Mutating a minibinder against a PepSY domain-containing protein

Target, a PepSY domain-containing protein: MGAMKTSIKVLSCTFALLLALWPAARADDDWRSLHDDVRAGRLVSLGSVLDWLEQHYVGNVIEVELDRDDGKVYYEIEMVGPQGQVVEFEFDAATGELVGIEGVNINGMKR

Starting minibinder, 79 residues: SSPFEELVKYFKEKMENPDEDEYYELLDALKKILEELREEMAEAARNGNDEEAEEIAAQYFKIFGLFLKLLIKYPENSQ

Predicted starting complex, target first:
């Protein structure tokens, strides 16, 4: 079982599939709705939330998702911290307020 | 150059000045690549293949950088 063999297969499969499928397959309307809502002032920008995170926590963002639940929109952002911890931050997209944090050793990431 | 480096080059070129439809197609494609990389990284970790998991993680961070840069940039003529 070789690490090199599996990495090469994942990359090759991803490259081939994406070239054959993704440019023709579809657009994700969630991002269009995000941009419209931010321009209209209904949501705060993702960039402003990311700036806030960088001011308050040390780490690298590794995931961003929009979650729509009961008519409310949330930014769900995952960061990996300096000790390898993964922490998920949840922001109310309409207000920019941090409404949830989940993970271990969160204090180890605070600035 | 490696297939991964070719993929990164492809996205960098396409991201320079996409029209609106291309912009959202690129976002979706990058997201799907990230989902696949995350799944493969988790599998490598479960199998104890730490070197493989670390290599996939480096690829993930590279693609995510492109995705985030594109995501926070409004489409051309969005102002």
């Amino acid at each position: 079982m070789g690490a090199m063999k599996t990495s090469i297969k994942v990359l090759s499969c991803t490259f081939a599939l994406l070239l054959a499928l993704w440019p023709a397959a579809r657009a994700d309307d969630d991002w269009r709705s995000l941009h419209d809502d931010v321009r209209a002032g209904r949501l705060v920008s993702l960039g402003s939330v990311l700036d806030w995170l960088e001011q308050h926590y040390v780490g690298n963002v590794i995931e961003v998702e929009l979650d729509r639940d009961d008519g409310k929109v949330y930014y769900e952002i995952e960061m990996v911290g300096p000790q390898g911890q993964v922490v998920e931050f949840e922001f109310d997209a309409a207000t920019g307020e941090l409404v949830g944090i989940e993970g271990v050793n969160i204090n180890g990431m605070k600035r | 150059s490696s297939p991964f480096e070719e993929l990164v080059k492809y996205f960098k070129e396409k991201m320079e000045n996409p029209d609106e439809d291309e912009y959202y197609e690129l976002l979706d494609a990058l997201k799907k690549i990230l989902e696949e990389l995350r799944e493969e990284m988790a599998e490598a970790a479960r199998n104890g293949n730490d070197e493989e998991a670390e290599e996939i993680a480096a690829q993930y961070f590279k693609i995510f950088g492109l995705f985030l840069k594109l995501l926070i940039k409004y489409p051309e003529n969005s102002q």

Everything said here about binding, structures and outcomes alike, comes from computational prediction rather than measurement.

The site combined a helical patch of the target (Trp31, Arg32, His35, Leu46) with a strand running from Val61 to Glu65. At the patch, binder Glu20 and Asp21 formed salt bridges with Arg32, while binder Tyr23, Tyr24, Leu27, Phe67, Leu71 and Tyr74 supplied the packing. Binder Tyr60, Phe61 and Phe64 lay against the strand, and binder Lys31 and Arg38 paired with target glutamates.

The first mutant, p.Glu20Asp with p.Tyr74His, ranked far worse than the starting design, which remained the parent. Binder Glu20 had paired with target Arg32, and Tyr74 had rested against target His35. Aspartate keeps the charge with less reach, and histidine offers a smaller, more polar ring. Either could have mattered, but the mutant could not be placed reliably on the target.

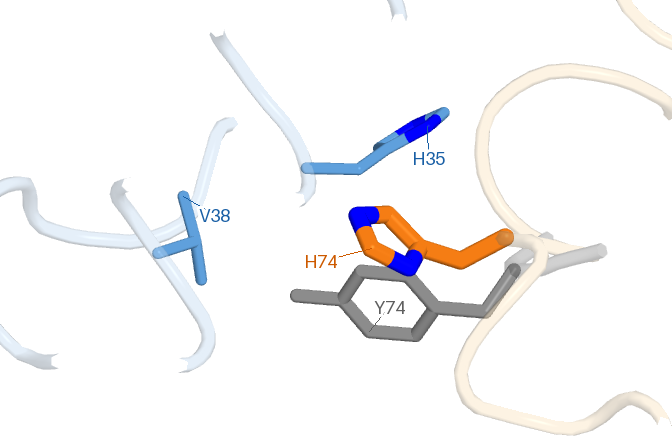
Binder p.Tyr74His overlaid on the parent's pose near target His35 and Val38, with the old side chain gray, the new one orange and target residues blue. In every panel, a dashed line is a polar contact in that particular model; only those that persist from model to model count as bonds in the text.

With p.Tyr74Pro and p.Asn77Pro, the modelled interaction got stronger. In the binder's terminal loop, Pro74 kept the packing against target His35, and Pro77 met target Arg39, whereas Asn77 had lacked a steady partner. The backbone of binder Pro75 gained a hydrogen bond to Arg39, and the hydrogen bond to His35 passed from binder Tyr24 to Tyr23. Proline restricts backbone motion, so the pair may have held the loop in a suitable shape. Both mutations were carried forward.

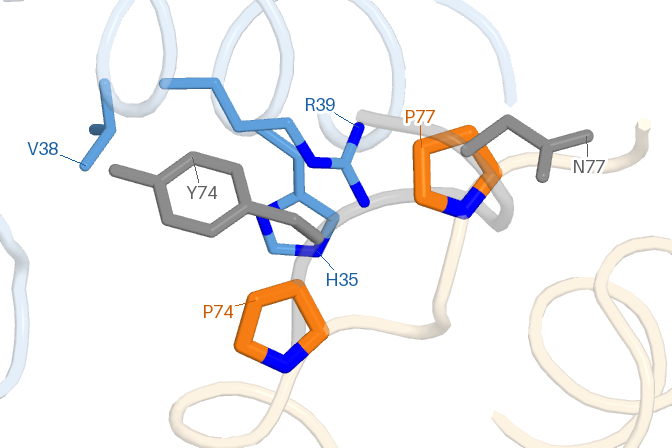
Binder p.Tyr74Pro and p.Asn77Pro with target His35, Val38 and Arg39.

The pair p.Glu39Asp and p.Leu71Ile was inferior to the new parent by the score. Binder position 39 made no lasting contact in either form. Ile71 still touched target Trp31 and Leu46, but the binder shifted, losing the hydrogen bond from Tyr60 to target Glu63 and the packing of Leu68 and Ile72 against target Leu50 and Leu46. Isoleucine branches closer to the backbone than leucine, which may have disturbed the fit of the third helix.

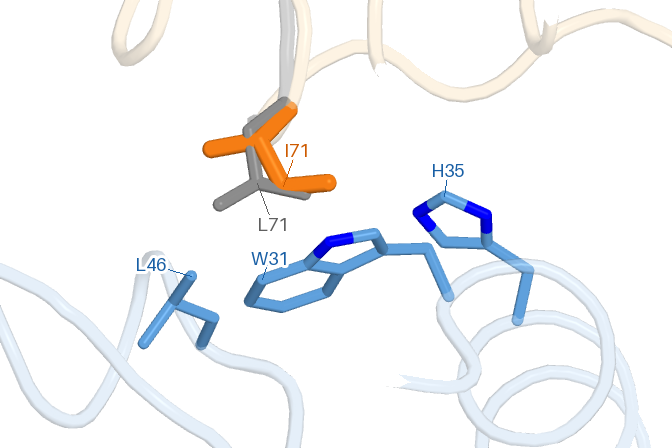
Binder p.Leu71Ile with target Trp31, His35 and Leu46, the parent overlaid on the mutant's pose.

Combining p.Tyr23Ser with p.Glu35Phe was predicted to be neutral, and neither was kept. Binder Ser23 gave up the tyrosine's packing and hydrogen bond with target His35, while binder position 35 had no steady partner before or after. In the shifted pose, binder Tyr24 and the Leu71 backbone hydrogen-bonded to His35, perhaps offsetting the losses.

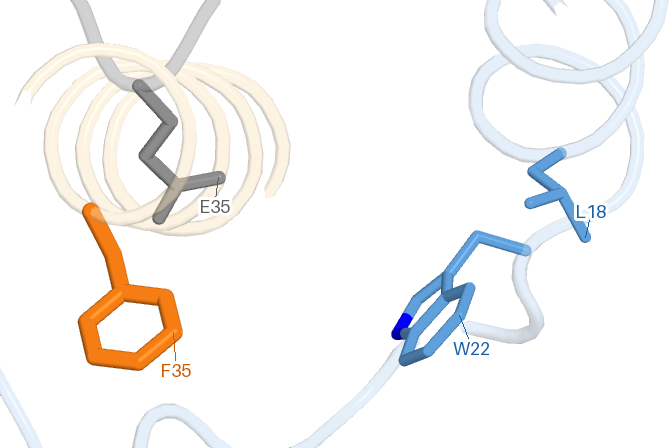
Binder p.Glu35Phe with target Leu18 and Trp22.

The mutant carrying p.Tyr24Arg and p.Glu40His ranked far below the parent. No dependable pose emerged. Binder Tyr24 had nestled against target Trp31, Arg32 and His35, whereas Glu40 had no regular contact. Arginine would remove the aromatic ring and put a positive charge beside Arg32, making it the likelier cause.

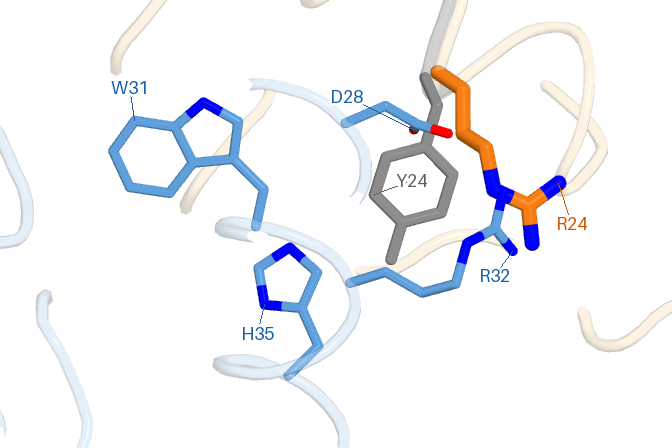
Binder p.Tyr24Arg overlaid on the parent's pose, with target Asp28, Trp31, Arg32 and His35.

When p.Glu20Ser accompanied p.Glu40His, the modelled interaction got weaker. The salt bridge from binder position 20 to target Arg32 became a hydrogen bond, His40 found no partner, and a shift in pose separated binder Ile72 from target Leu46. Losing the charge pair was a plausible cost. Because His40 also appeared in this milder decline, it probably did not explain the previous result alone.

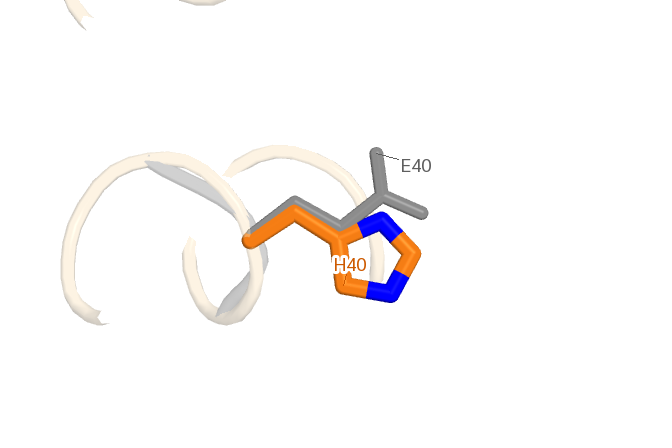
Binder p.Glu40His, the parent overlaid on the mutant's pose, with no target residue near enough to draw.

Together, p.Tyr23Asp and p.Tyr60Leu were predicted to be strongly deleterious. The complex could not be modelled with confidence. Binder Tyr23 had engaged target His35, and Tyr60 had hydrogen-bonded to target Glu63 and the Ile62 backbone, which a leucine side chain cannot do. The earlier tolerance of Ser23 pointed toward position 60, although a new negative charge at 23 could also have been costly.

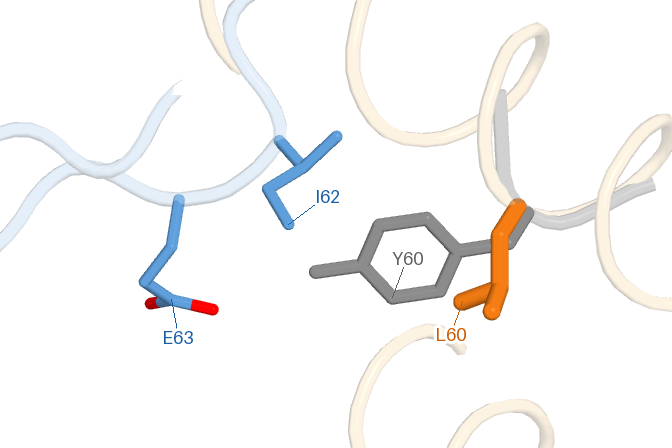
Binder p.Tyr60Leu overlaid on the parent's pose, with target Ile62 and Glu63.

The mutant with p.Arg38Lys and p.Phe67Tyr ranked better and became the parent. Binder Phe67 had only grazed target Trp31, while Tyr67, with its added hydroxyl, hydrogen-bonded to it. Lys38 kept the salt bridge to target Glu63 but not the one to Glu78. As the pose moved, binder Lys31 and Tyr60 lost their bonds to Glu63, and Tyr24 replaced Tyr23 in bonding to target His35. The bond to Trp31 may have outweighed the losses, but neither mutation was tested alone.

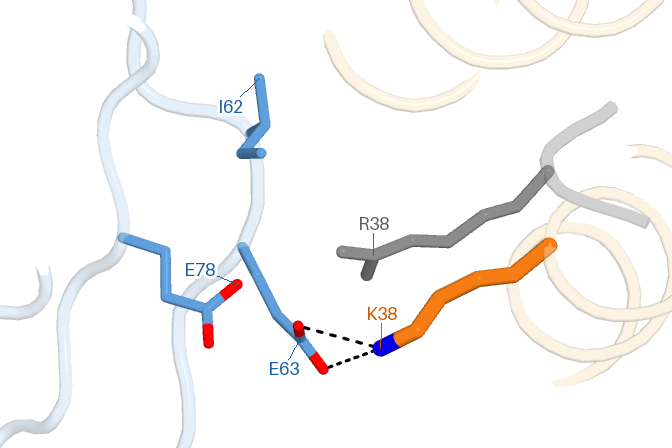
Binder p.Arg38Lys with target Ile62, Glu63 and Glu78.

Adding p.Lys32Ala and p.Phe64Ile gave a design superior by the score, and both were retained. Binder position 32 had no stable contact either way. Phe64 had spanned target Val61, Ile62 and Glu63, whereas Ile64 touched only Ile62. Meanwhile, binder Leu68 left target Leu50 for Val61 and Val64. The smaller side chain may have let its helical neighbour settle against the strand, though a contribution from Ala32 could not be excluded.

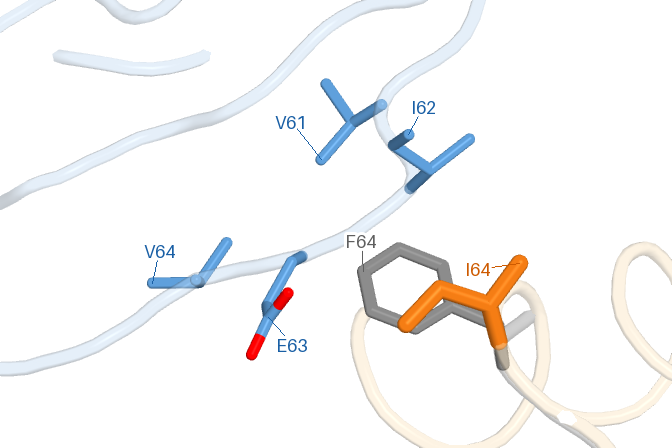
Binder p.Phe64Ile with target Val61, Ile62, Glu63 and Val64.

The mutations p.Glu40Gln and p.Ile72Val left the ranking about the same, so the parent stood. Binder Gln40 lacked the hydrogen bond that Glu40 by then made to target Ser12. Val72 lay against target Leu46 and Gly47 as isoleucine had, despite a shift in pose. The smaller aliphatic group apparently sufficed, and the Ser12 bond seemed dispensable.

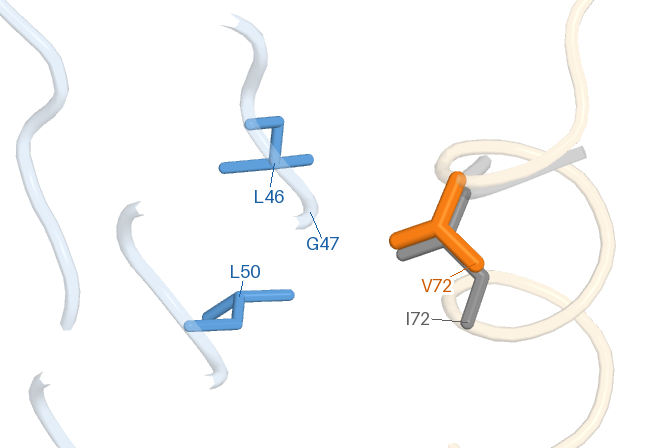
Binder p.Ile72Val with target Leu46, Gly47 and Leu50.

With p.Tyr67Thr and p.Leu71His, the modelled interaction became much weaker. Both parent residues had engaged target Trp31, Leu71 also reaching target Leu46, and the mutant had no trustworthy placement. Threonine was probably too short to replace the tyrosine's hydrogen bond, and histidine brought polarity to a hydrophobic patch. Their effects could not be separated.

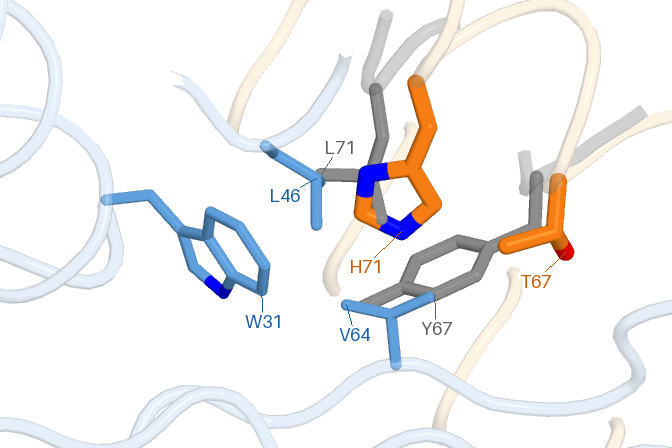
Binder p.Leu71His and p.Tyr67Thr with target Trp31, Leu46 and Val64.

Pairing p.Ile33Val with p.Glu40Gln was predicted to be neutral, and the parent was retained. Binder Ile33 had brushed target Ala16, and in the altered pose Val33 met target Phe15. Gln40 exchanged the bond to target Ser12 for glancing contacts with Val10, Leu11 and Thr14. Again, the exact contacts with this stretch of the target seemed to matter little.

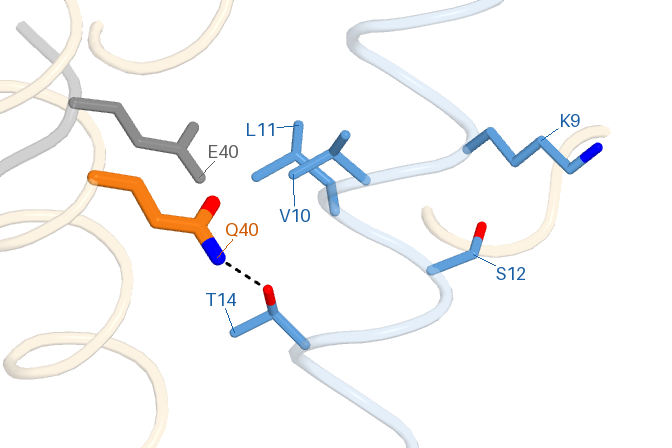
Binder p.Glu40Gln with target Lys9, Val10, Leu11, Ser12 and Thr14.

The combination of p.Glu25Leu and p.Pro77Trp was far inferior by the score. Binder position 25 went from skimming target Ala20 to packing against Leu21. However, the pose changed, Trp77 hardly touched target Arg39, and binder Pro75 lost its backbone hydrogen bond to that arginine. This fitted the idea that Pro77 helped shape the loop in a way that bulk could not replace.

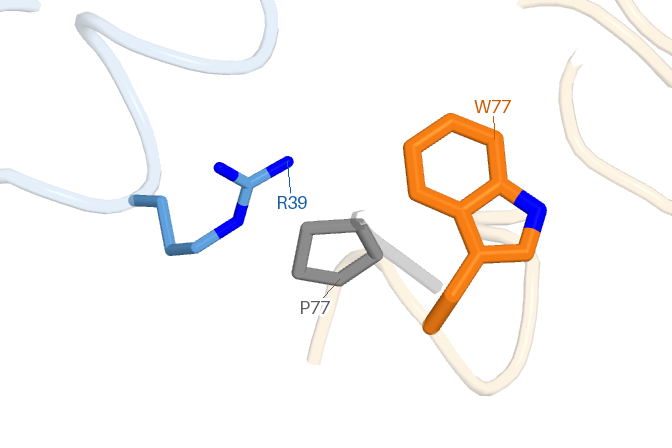
Binder p.Pro77Trp with target Arg39, the parent overlaid on the mutant's pose.

Next, p.Glu55Gln with p.Leu71Phe ranked much worse than the parent. The prediction did not settle on a pose. Binder Glu55 had made no steady contact, so suspicion fell on position 71, where a rigid ring may have crowded target Trp31 and Leu46. Alongside the isoleucine and histidine mutants, this suggested that leucine's shape mattered as well as its hydrophobicity.

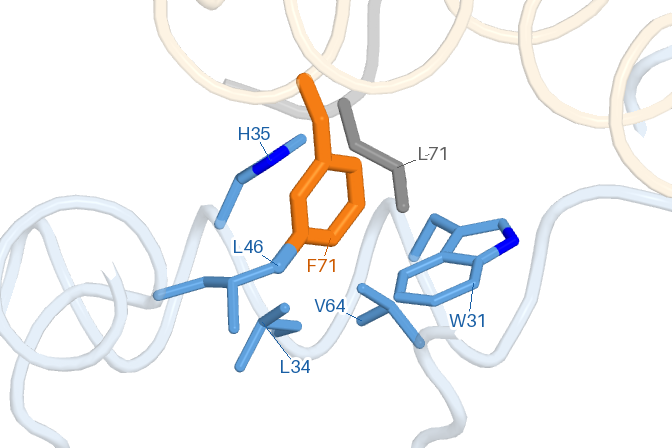
Binder p.Leu71Phe with target Trp31, Leu34, His35, Leu46 and Val64.

Introducing p.Glu20Lys and p.Lys73Asn was predicted to be highly deleterious. Binder position 73 had no consistent partner in either form. The charge reversal at 20 reduced the salt bridge with target Arg32 to a marginal contact, and the binder moved. Repulsion between lysine and arginine would explain a larger penalty than was seen with neutral serine.

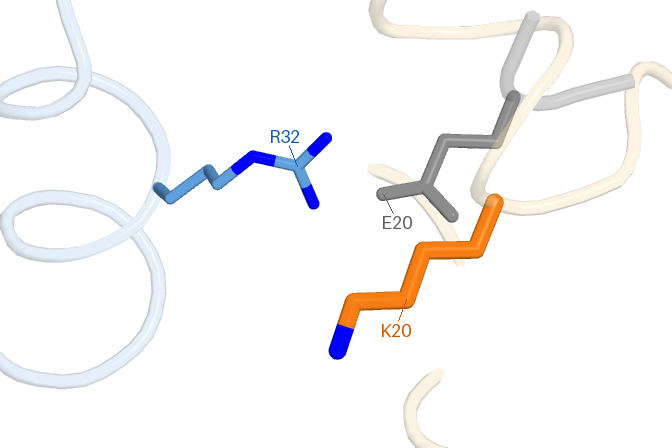
Binder p.Glu20Lys with target Arg32.

The modelled interaction weakened sharply with p.Tyr24Lys and p.Leu37Trp. No reliable arrangement was found. As with arginine earlier, lysine replaced the binder's ring against target Trp31, Arg32 and His35 with a flexible, positive chain, a likely shared cause. Binder Leu37 had no steady target contact, but a bulky tryptophan there might have disturbed the binder's own fold.

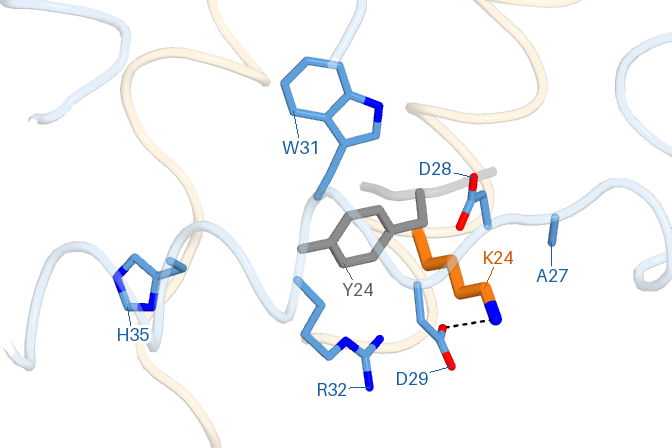
Binder p.Tyr24Lys with target Asp28, Trp31, Arg32 and His35.

The mutant bearing p.Pro74Asn and p.Glu76Gln ranked far worse. Binder Asn74 lost the packing against target His35, and Gln76 lost a faint contact with target Arg39. In the shifted pose, binder Pro77 also left Arg39, and new contacts from Tyr23 and Pro75 to His35 evidently did not compensate. A more flexible, more polar residue at 74 may have loosened the loop.

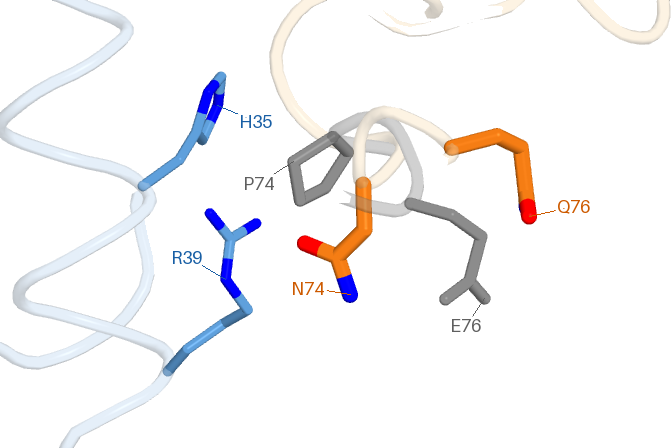
Binder p.Pro74Asn and p.Glu76Gln with target His35 and Arg39.

The best design overall carried p.Lys32Ala, p.Arg38Lys, p.Phe64Ile, p.Phe67Tyr, p.Tyr74Pro and p.Asn77Pro. It ranked far better than the start, and its interface was predicted with confidence.

Final sequence: SSPFEELVKYFKEKMENPDEDEYYELLDALKAILEELKEEMAEAARNGNDEEAEEIAAQYFKIIGLYLKLLIKPPEPSQ

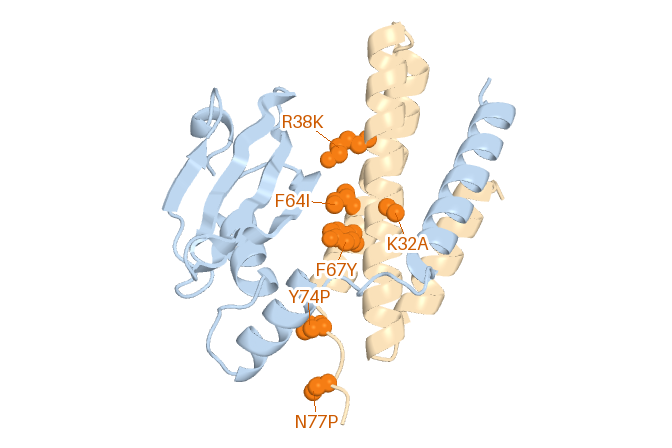
The final complex, with the target pale blue, the binder pale orange and side chains that differ from the start as orange spheres.

Since mutations came in pairs, preferences at single positions remained inferences. Around target Trp31, His35 and Leu46, the predictions favored binder tyrosines at 24 and 67, able to hydrogen-bond, and leucine at 71, with isoleucine or valine at 72. Along the target strand, they favored aliphatic packing from binder Ile64 and Leu68, beside Phe61 and a Tyr60 that bonded to the target backbone. Complementary charges flanked this core, with binder Glu20 facing target Arg32, and binder Lys31 and Lys38 facing target Glu63. Binder prolines at 74 and 77 suited the loop's contacts with target His35 and Arg39.

On the binder, the predictions argued against positive charge at 20 or 24, shorter side chains at 20, loss of the tyrosine at 60, threonine at 67, and beta-branched, polar or aromatic replacements for Leu71. In the loop, they disfavored histidine or asparagine at 74 and a bulky ring at 77.